# Design review: a minibinder against Campylobacter virB7

The target was the type IV secretion system putative lipoprotein virB7 from Campylobacter, possibly a single domain of it.

Target sequence: MKKIIFGASAALLLAGCGSNVDLVKDGVMEFDKSITVGDAIDNYKACKSVKWSEFTSTDKREVVEARCTLKDEYKSKYDISVEGSIELTIQFNINKDGETFEFRYAGISADGKETPDLGAEALAAIYANDDS

Starting binder sequence: EEQIELARKIMEYFERLFRRRLDDDYDDDYDDFYRRFRFFRSLFRFNPEGFNKNTFSRLLKLALQQQQ

Structure prediction before any mutation:
Amino acid sequence: MKKIIFGASAALLLAGCGSNVDLVKDGVMEFDKSITVGDAIDNYKACKSVKWSEFTSTDKREVVEARCTLKDEYKSKYDISVEGSIELTIQFNINKDGETFEFRYAGISADGKETPDLGAEALAAIYANDDS
Amino acid sequence: EEQIELARKIMEYFERLFRRRLDDDYDDDYDDFYRRFRFFRSLFRFNPEGFNKNTFSRLLKLALQQQQ
Repeated sequence: MKKIIFGASAALLLAGCGSNVDLVKDGVMEFDKSITVGDAIDNYKACKSVKWSEFTSTDKREVVEARCTLKDEYKSKYDISVEGSIELTIQFNINKDGETFEFRYAGISADGKETPDLGAEALAAIYANDDS
Repeated sequence: EEQIELARKIMEYFERLFRRRLDDDYDDDYDDFYRRFRFFRSLFRFNPEGFNKNTFSRLLKLALQQQQ
């Protein structure tokens, strides 16, 4: 007998609809409605890879995060002496309606250190697809 | 001049976002965010055409300077 697994509470999960990651990736920012957030970030040419995740922040916000690992060539090109990879992190808050989102944070991290919020510069580079 | 218009729209977005979040005083990092945004905005206002050049390298340089 296939017991109805109450991970069929997955049905309740479905009532919450798809993941918050999908909500953000399929959405658009008001400053550029010609491209989805997912396409803008996933296709950003400075990124070797992009990993999406979601979590609940300590300030009790649902957060969607994209972690972009920068291509290795930028270390030598810009004479950067860090040991590990350089990551560009972009975060979005899910609004209380559960159906819209807004920018939260963007910054650079390397060697266990993170920048303060550089969101305007990060979004400008991403949406222009600029790595120069 | 599409990229200058894009940058301007991004700055208008952040200005609205900042004004909305001023009603929420639970975020101590917000002062750093606003200070960073004002600097970014002044770079654009001073030289909007130059702003669109080297945006990525400027982002990296800003990050490295703050790692001191």

All structures and binding outcomes described here were predicted by computation, not measured.

## 1. Phe14 to Met and Ser57 to Lys

In the binder's first helix, Phe14 lay against the target's Phe103, Gly119, Ala120 and Leu123. Ser57, in its fourth helix, touched target Tyr78 and shared a backbone hydrogen bond with Ser132. The modelled interface was essentially unchanged, so the starting design remained the running best. Met14 lost Leu123 and Lys57 lost the bond, suggesting that neither contact was essential.

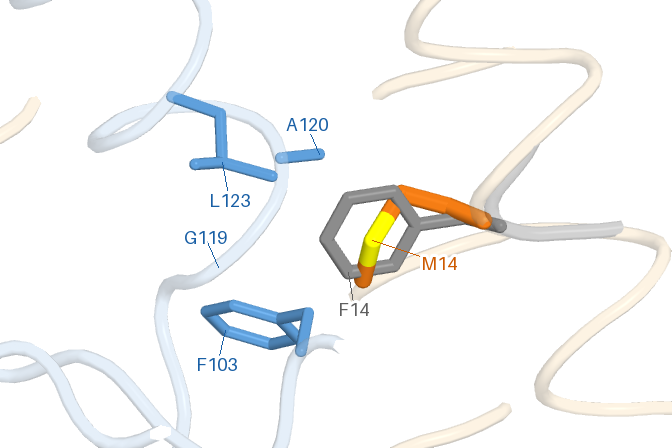
Binder Phe14 (gray) to Met (orange), with target Phe103, Gly119, Ala120 and Leu123 in blue. Each close-up shows one of several predicted models, with close polar atoms joined by dashes; the description keeps to bonds found in a majority of the models.

## 2. Leu6 to Met and Leu17 to Pro

Both leucines sat in the first helix, Leu6 against target Tyr127 and Ala128, and Leu17 against Glu102 and Phe103. The modelled interface deteriorated. Met6 touched target Phe31, Asp32 and Tyr127, while Pro17 made no lasting contact. Proline lacks a backbone amide hydrogen and may have disturbed the helix.

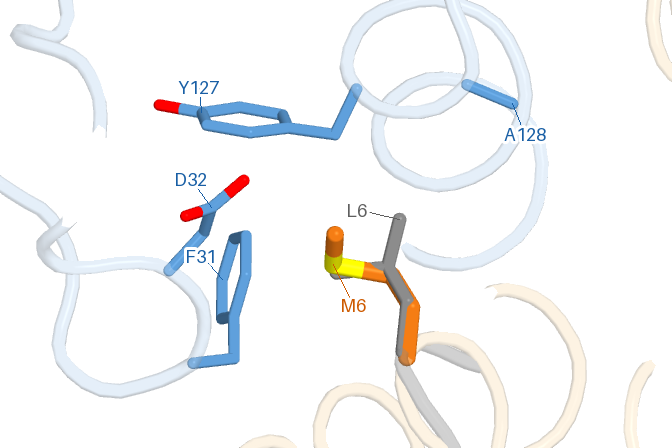
Leu6 to Met, with target Phe31, Asp32, Tyr127 and Ala128.

## 3. Gln3 to Lys and Phe33 to Gln

Near the binder's N-terminus, Gln3 rested on target Ala128, while Phe33, in the second helix, only grazed Phe103 and Asp117. This pair improved the modelled interface, and the variant became the running best. Lys3 hardly reached the target, but Gln33 and its neighbour Arg36 hydrogen-bonded to target Asp117, the latter to its backbone. An amide probably suited this acidic spot better than a nonpolar ring, though neither edit was tested alone.

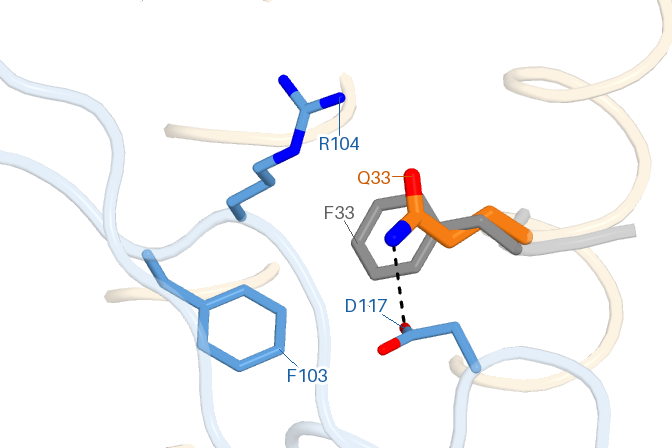
Phe33 to Gln, with target Phe103, Arg104 and Asp117.

## 4. Leu17 to Val and Phe56 to Val

Leu17 touched target Phe103, and Phe56, early in the fourth helix, nestled among target Ala46, Leu70, Tyr74, Tyr78 and Asp131. With both valines, the modelled interface deteriorated. Val17 scarcely reached Phe103, and Val56 kept only Tyr74 and Asp131. Valine's short, branched side chain, which is less favorable in helices, may have fitted poorly.

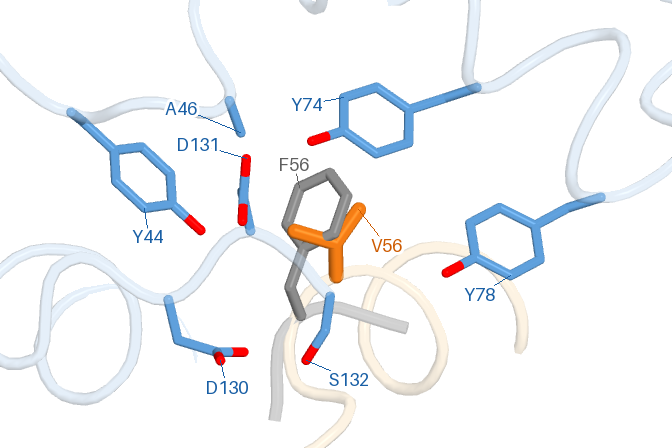
Phe56 to Val, with target Ala46, Tyr74, Tyr78 and Asp131.

## 5. Asn54 to Gly and Leu60 to Gln

Asn54, in a binder loop, brushed target Ser132, and Leu60, in the fourth helix, leaned on Tyr78. The modelled interface deteriorated sharply. Gln60 still met Tyr78, but binder Ser57 lost its backbone bond to Ser132. Glycine may have loosened the loop, or polar glutamine may have suited the hydrophobic surface badly.

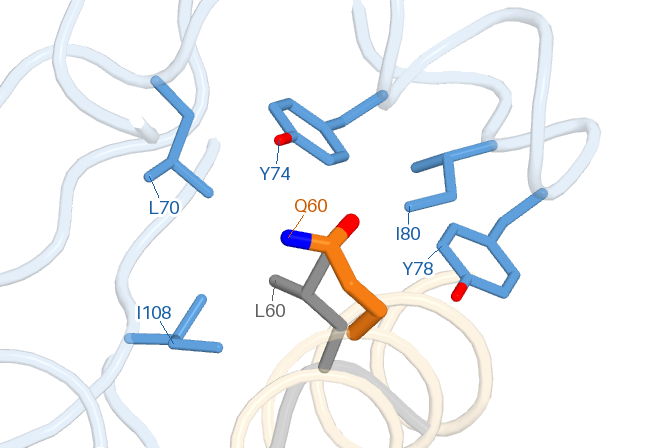
Leu60 to Gln, with target Leu70, Tyr74, Tyr78 and Ile80.

## 6. Leu60 to Tyr and Gln67 to Leu

Leu60 contacted target Tyr78, and Gln67, near the binder's C-terminus, contacted Lys113. The modelled interface held level, and neither edit was kept. Tyr60 added target Leu70, Tyr74 and Ile86, while Leu67 added Ser109, Glu114 and Thr115. Binder Phe56 lost Tyr78, so the two rings may have competed for space.

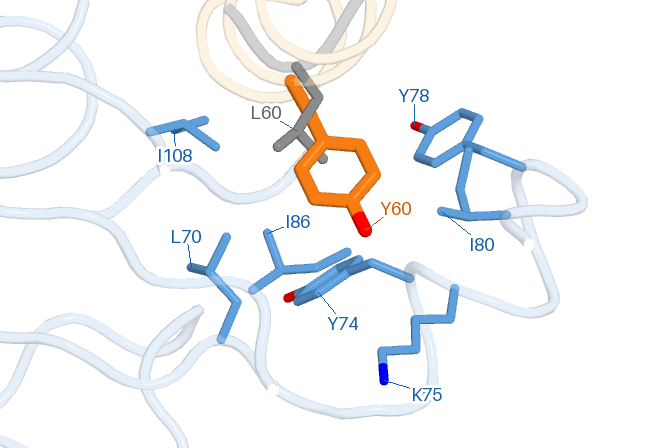
Leu60 to Tyr, with target Leu70, Tyr74, Tyr78 and Ile86.

## 7. Leu17 to Glu and Phe40 to Leu

Leu17 lay on target Phe103, and Phe40, in the second helix, covered Ala120 and Glu121. Here the modelled interface deteriorated. Leu40 kept both partners, but Glu17 sat close to target Glu102, which lost its salt bridge with binder Arg21. Repulsion between the glutamates was a plausible cause.

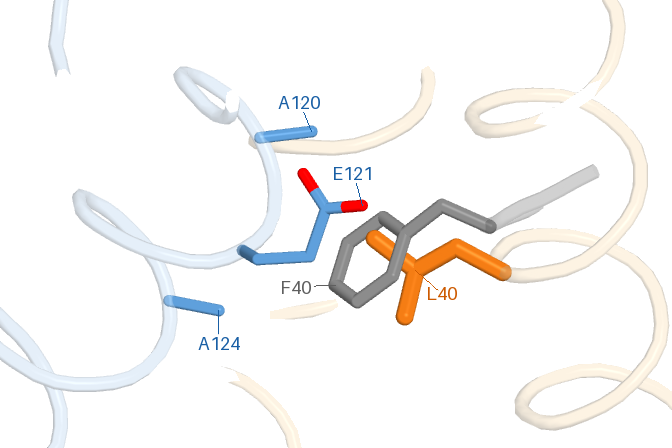
Phe40 to Leu, with target Ala120, Glu121 and Ala124.

## 8. Arg36 to Phe and Leu59 to Asp

In the second helix, Arg36 touched target Pro116 and bonded to the Asp117 backbone. Leu59, in the fourth, sat against target Ile108, Leu118 and Ala122. The modelled interface deteriorated severely. The binder could not be placed reliably, leaving its new contacts unknown. Putting a charge on a hydrophobic patch was probably costly, and removing arginine's hydrogen-bond donors may have contributed.

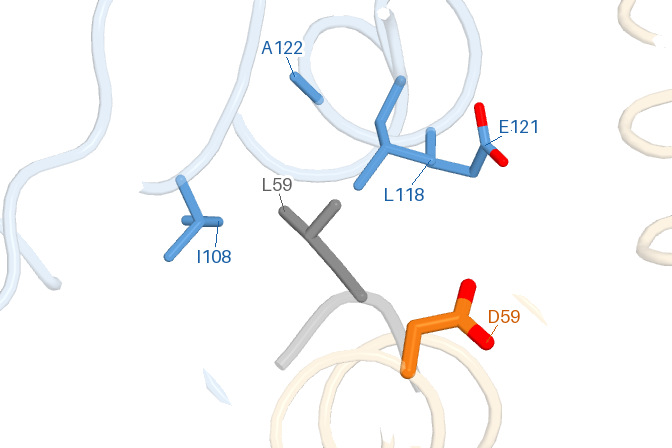
Leu59 to Asp, overlaid on the earlier pose, with target Ile108, Leu118, Glu121 and Ala122.

## 9. Leu6 to Tyr and Arg16 to Leu

Along the first helix, Leu6 met target Asp32 and Tyr127, and Arg16 formed a salt bridge with Glu30. The edits made the modelled interface deteriorate. Tyr6 kept both partners and added a hydrogen bond to Asp32, whereas Leu16 had no stable contact. Losing the salt bridge may have outweighed the gains.

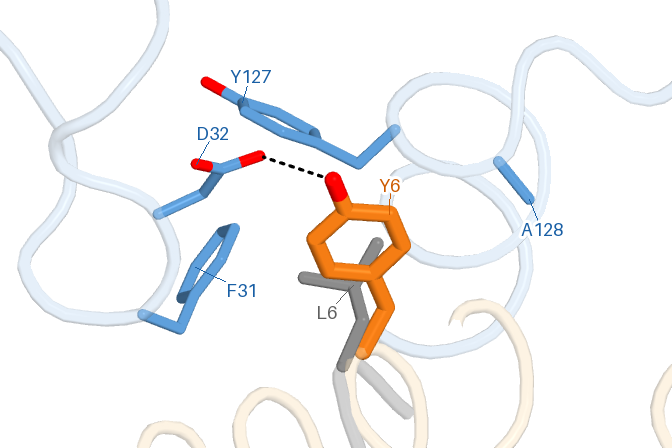
Leu6 to Tyr, with target Phe31, Asp32 and Tyr127.

## 10. Phe18 to Tyr and Gln67 to Leu

Phe18, in the first helix, only skimmed target Asp117, and Gln67 rested on Lys113. The modelled interface improved, and both edits entered the running best. Tyr18 hydrogen-bonded to target Asp117 and the Gly119 backbone, while Leu67 lay along Lys113, Glu114 and Thr115. Since Leu67 had brought no net gain in variant 6, the new hydroxyl seemed the likelier contributor, although it was not isolated.

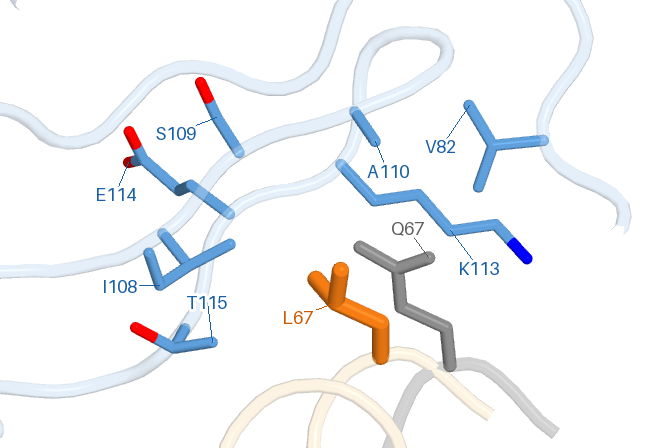
Gln67 to Leu, with target Lys113, Glu114 and Thr115.

## 11. Arg21 to Tyr and Leu59 to Ile

Arg21, in the first helix, bonded to the target backbone at Phe103 and Arg104, and Leu59 touched Leu118, Glu121 and Ala122. The modelled interface deteriorated. Tyr21 retained only the Phe103 bond, and Ile59 only the Glu121 contact. Isoleucine is as hydrophobic as leucine, so its reduced packing suggested that shape mattered too.

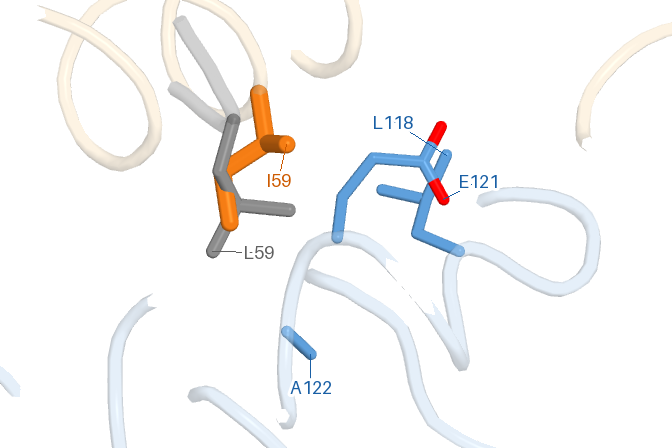
Leu59 to Ile, with target Leu118, Glu121 and Ala122.

## 12. Phe37 to Val and Leu62 to Asn

Phe37, in the second helix, pressed on target Ala120, and Leu62, in the fourth, on Leu118 and Glu121. A deterioration of the modelled interface followed. Val37 just grazed Ala120, and Asn62 found no consistent partner. The smaller and more polar replacements probably gave up useful nonpolar packing.

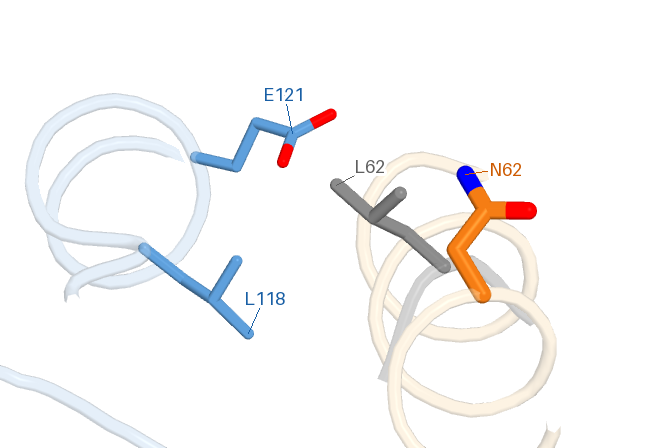
Leu62 to Asn, with target Leu118 and Glu121.

## 13. Ile10 to Tyr and Phe56 to Leu

Ile10, in the first helix, touched only target Phe31. Phe56 contacted target Ala46, Leu70, Tyr74, Tyr78 and Asp131, and its backbone bonded to Asp130. The modelled interface improved, making this variant the running best.

Tyr10 added target Ala120, Leu123 and Ala124, hydrogen-bonding to both alanine backbones. Leu56 packed only against Tyr74 and Asp131 but gained a backbone bond to Ser132. Either tyrosine's reach or a better fit against the target's C-terminal tail could have been responsible.

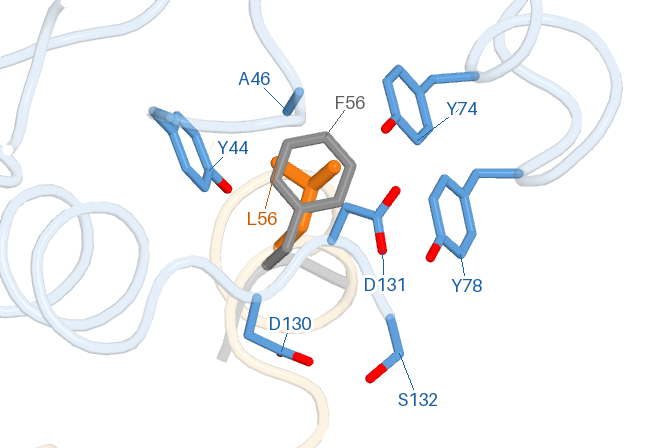
Phe56 to Leu, with target Tyr74, Tyr78, Asp131 and Ser132.

## 14. Ala7 to Met and Phe46 to Ser

Neither Ala7, in the first helix, nor Phe46, in a binder loop, had a persistent target contact. The modelled interface stayed about the same, and the edits were not retained. Met7 and Ser46 also remained clear of the target, which probably explained the lack of effect.

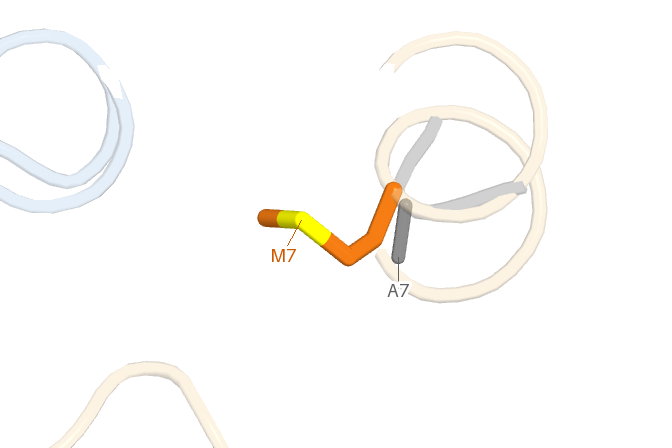
Ala7 to Met, with no target residue near enough to draw.

## 15. Leu17 to Val and Leu60 to Pro

Leu17 met target Phe103, and Leu60 lay against Tyr78, Ile80 and Ile108. The modelled interface deteriorated greatly. The binder shifted on the target, with Pro60 touching Glu121 instead and Val17 hardly reaching Phe103. Proline probably distorted the fourth helix and drew this position off its hydrophobic patch.

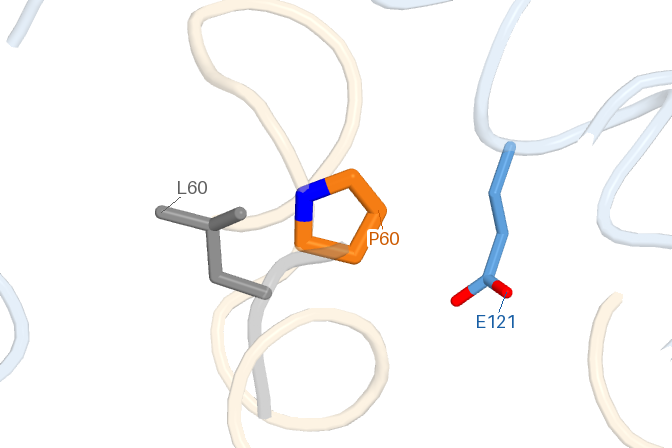
Leu60 to Pro, with the earlier binder overlaid on the variant's pose beside target Glu121.

## 16. Leu6 to Lys and Leu59 to Glu

Leu6 touched target Asp32, while Leu59 sat among Ile108, Leu118, Glu121 and Ala122. The result was a large deterioration of the modelled interface. Lys6 gained a salt bridge with Asp32, but Glu59 lost the nonpolar partners and faced the like charge of Glu121. Together with variant 8, this suggested that position 59 tolerated acids poorly.

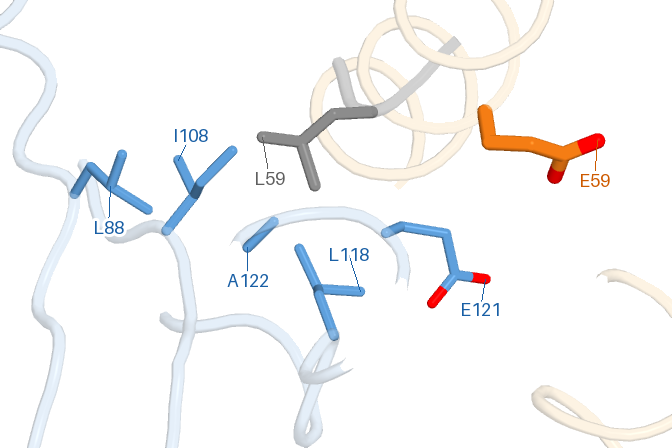
Leu59 to Glu, with target Ile108, Leu118, Glu121 and Ala122.

## 17. Tyr10 to Ile and Leu17 to Val

Tyr10 spanned target Phe31, Ala120, Leu123 and Ala124, and Leu17 rested on Phe103. Little changed in the quality of the modelled interface, and the running best stood. Ile10 kept only Phe31, and Val17 merely brushed Phe103. Tyrosine's extra contacts thus appeared dispensable and Val17 tolerable, pointing indirectly to position 56 for both the gain in variant 13 and the loss in variant 4.

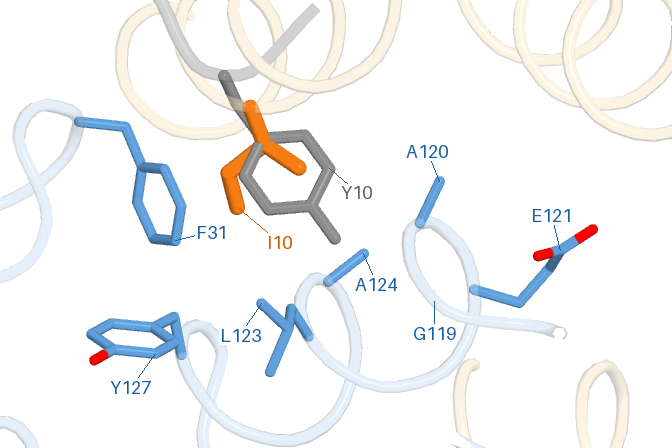
Tyr10 to Ile, with target Phe31, Ala120, Leu123 and Ala124.

## 18. Leu6 to Glu and Leu60 to Phe

Leu6 lay beside target Asp32, and Leu60 against Tyr78, Ile80 and Ile108. The modelled interface deteriorated markedly. Glu6 made no lasting contact, Phe60 exchanged Ile108 for Leu70 and Tyr74, and binder Asn54 and Thr55 lost bonds to target Ser132. Because tyrosine had been tolerated at position 60, repulsion between Glu6 and Asp32 was plausible, but the contacts did not clearly explain so large a loss.

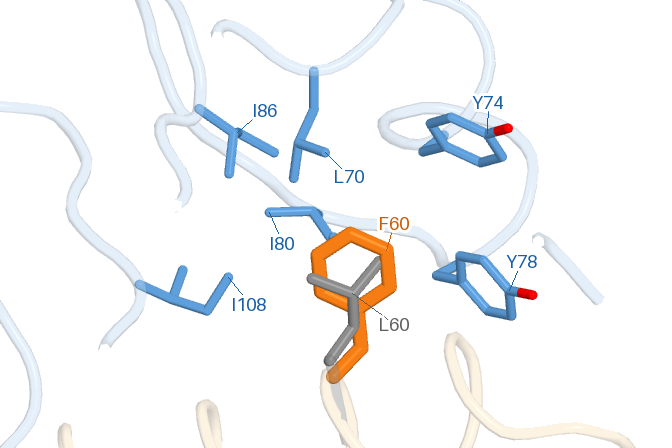
Leu60 to Phe, with target Leu70, Tyr74, Tyr78 and Ile80.

## 19. Leu6 to Ile and Tyr18 to Leu

Leu6 contacted target Asp32, and Tyr18 hydrogen-bonded to Asp117. With these edits the modelled interface deteriorated steeply. Ile6 still touched Asp32, but Leu18 lost hold of the target, and binder Phe37 came away from Ala120. This supported a role for the tyrosine hydroxyl, although a cost from Ile6 could not be excluded.

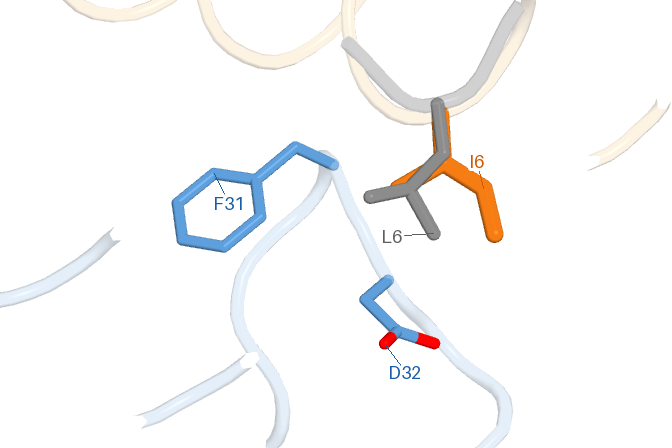
Leu6 to Ile, with target Phe31 and Asp32.

## The overall best design

Variant 13 was the overall best, with a modelled interface greatly improved over the start and confidently predicted. It carried Gln3 to Lys, Ile10 to Tyr, Phe18 to Tyr, Phe33 to Gln, Phe56 to Leu and Gln67 to Leu.

Final binder sequence: EEKIELARKYMEYFERLYRRRLDDDYDDDYDDQYRRFRFFRSLFRFNPEGFNKNTLSRLLKLALQQLQ

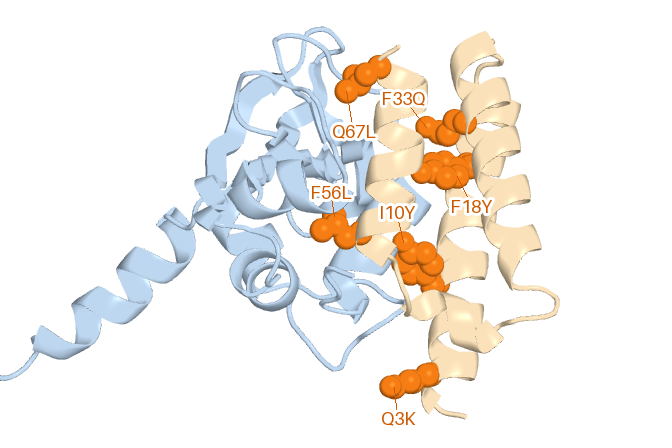
The final complex, with the target pale blue, the binder pale orange and side chains that differ from the start as orange spheres.

## What this target wants from a binder

Because edits came in pairs, preferences at single positions remained inferences. On the binder's fourth helix, the predictions favored leucines: Leu56 against target Tyr74, Leu59 against Ile108, Leu118 and Ala122, Leu60 against Tyr78 and Ile80, and Leu62 against Leu118. Binder residues 54 to 57 held the target's tail, largely through backbone hydrogen bonds.

On the first two helices, the predictions favored hydrogen-bond donors and positive charges facing acidic or backbone groups. Tyr18, Gln33 and Arg36 surrounded target Asp117, Arg16 paired with Glu30, and Arg21 bonded to the backbone of Phe103 and Arg104. Binder Phe14, Phe37 and Phe40 supplied bulky nonpolar cover for target Ala120. Binder Tyr13 and Arg20 also made contacts but were never varied, while positions 7, 10 and 46 appeared more permissive.

The predictions disfavored acids at binder positions 6, 17 and 59, all near target carboxylates, and proline within the contacting helices. They also went against valine at 37 or 56, isoleucine at 59, and polar amides at 60 or 62.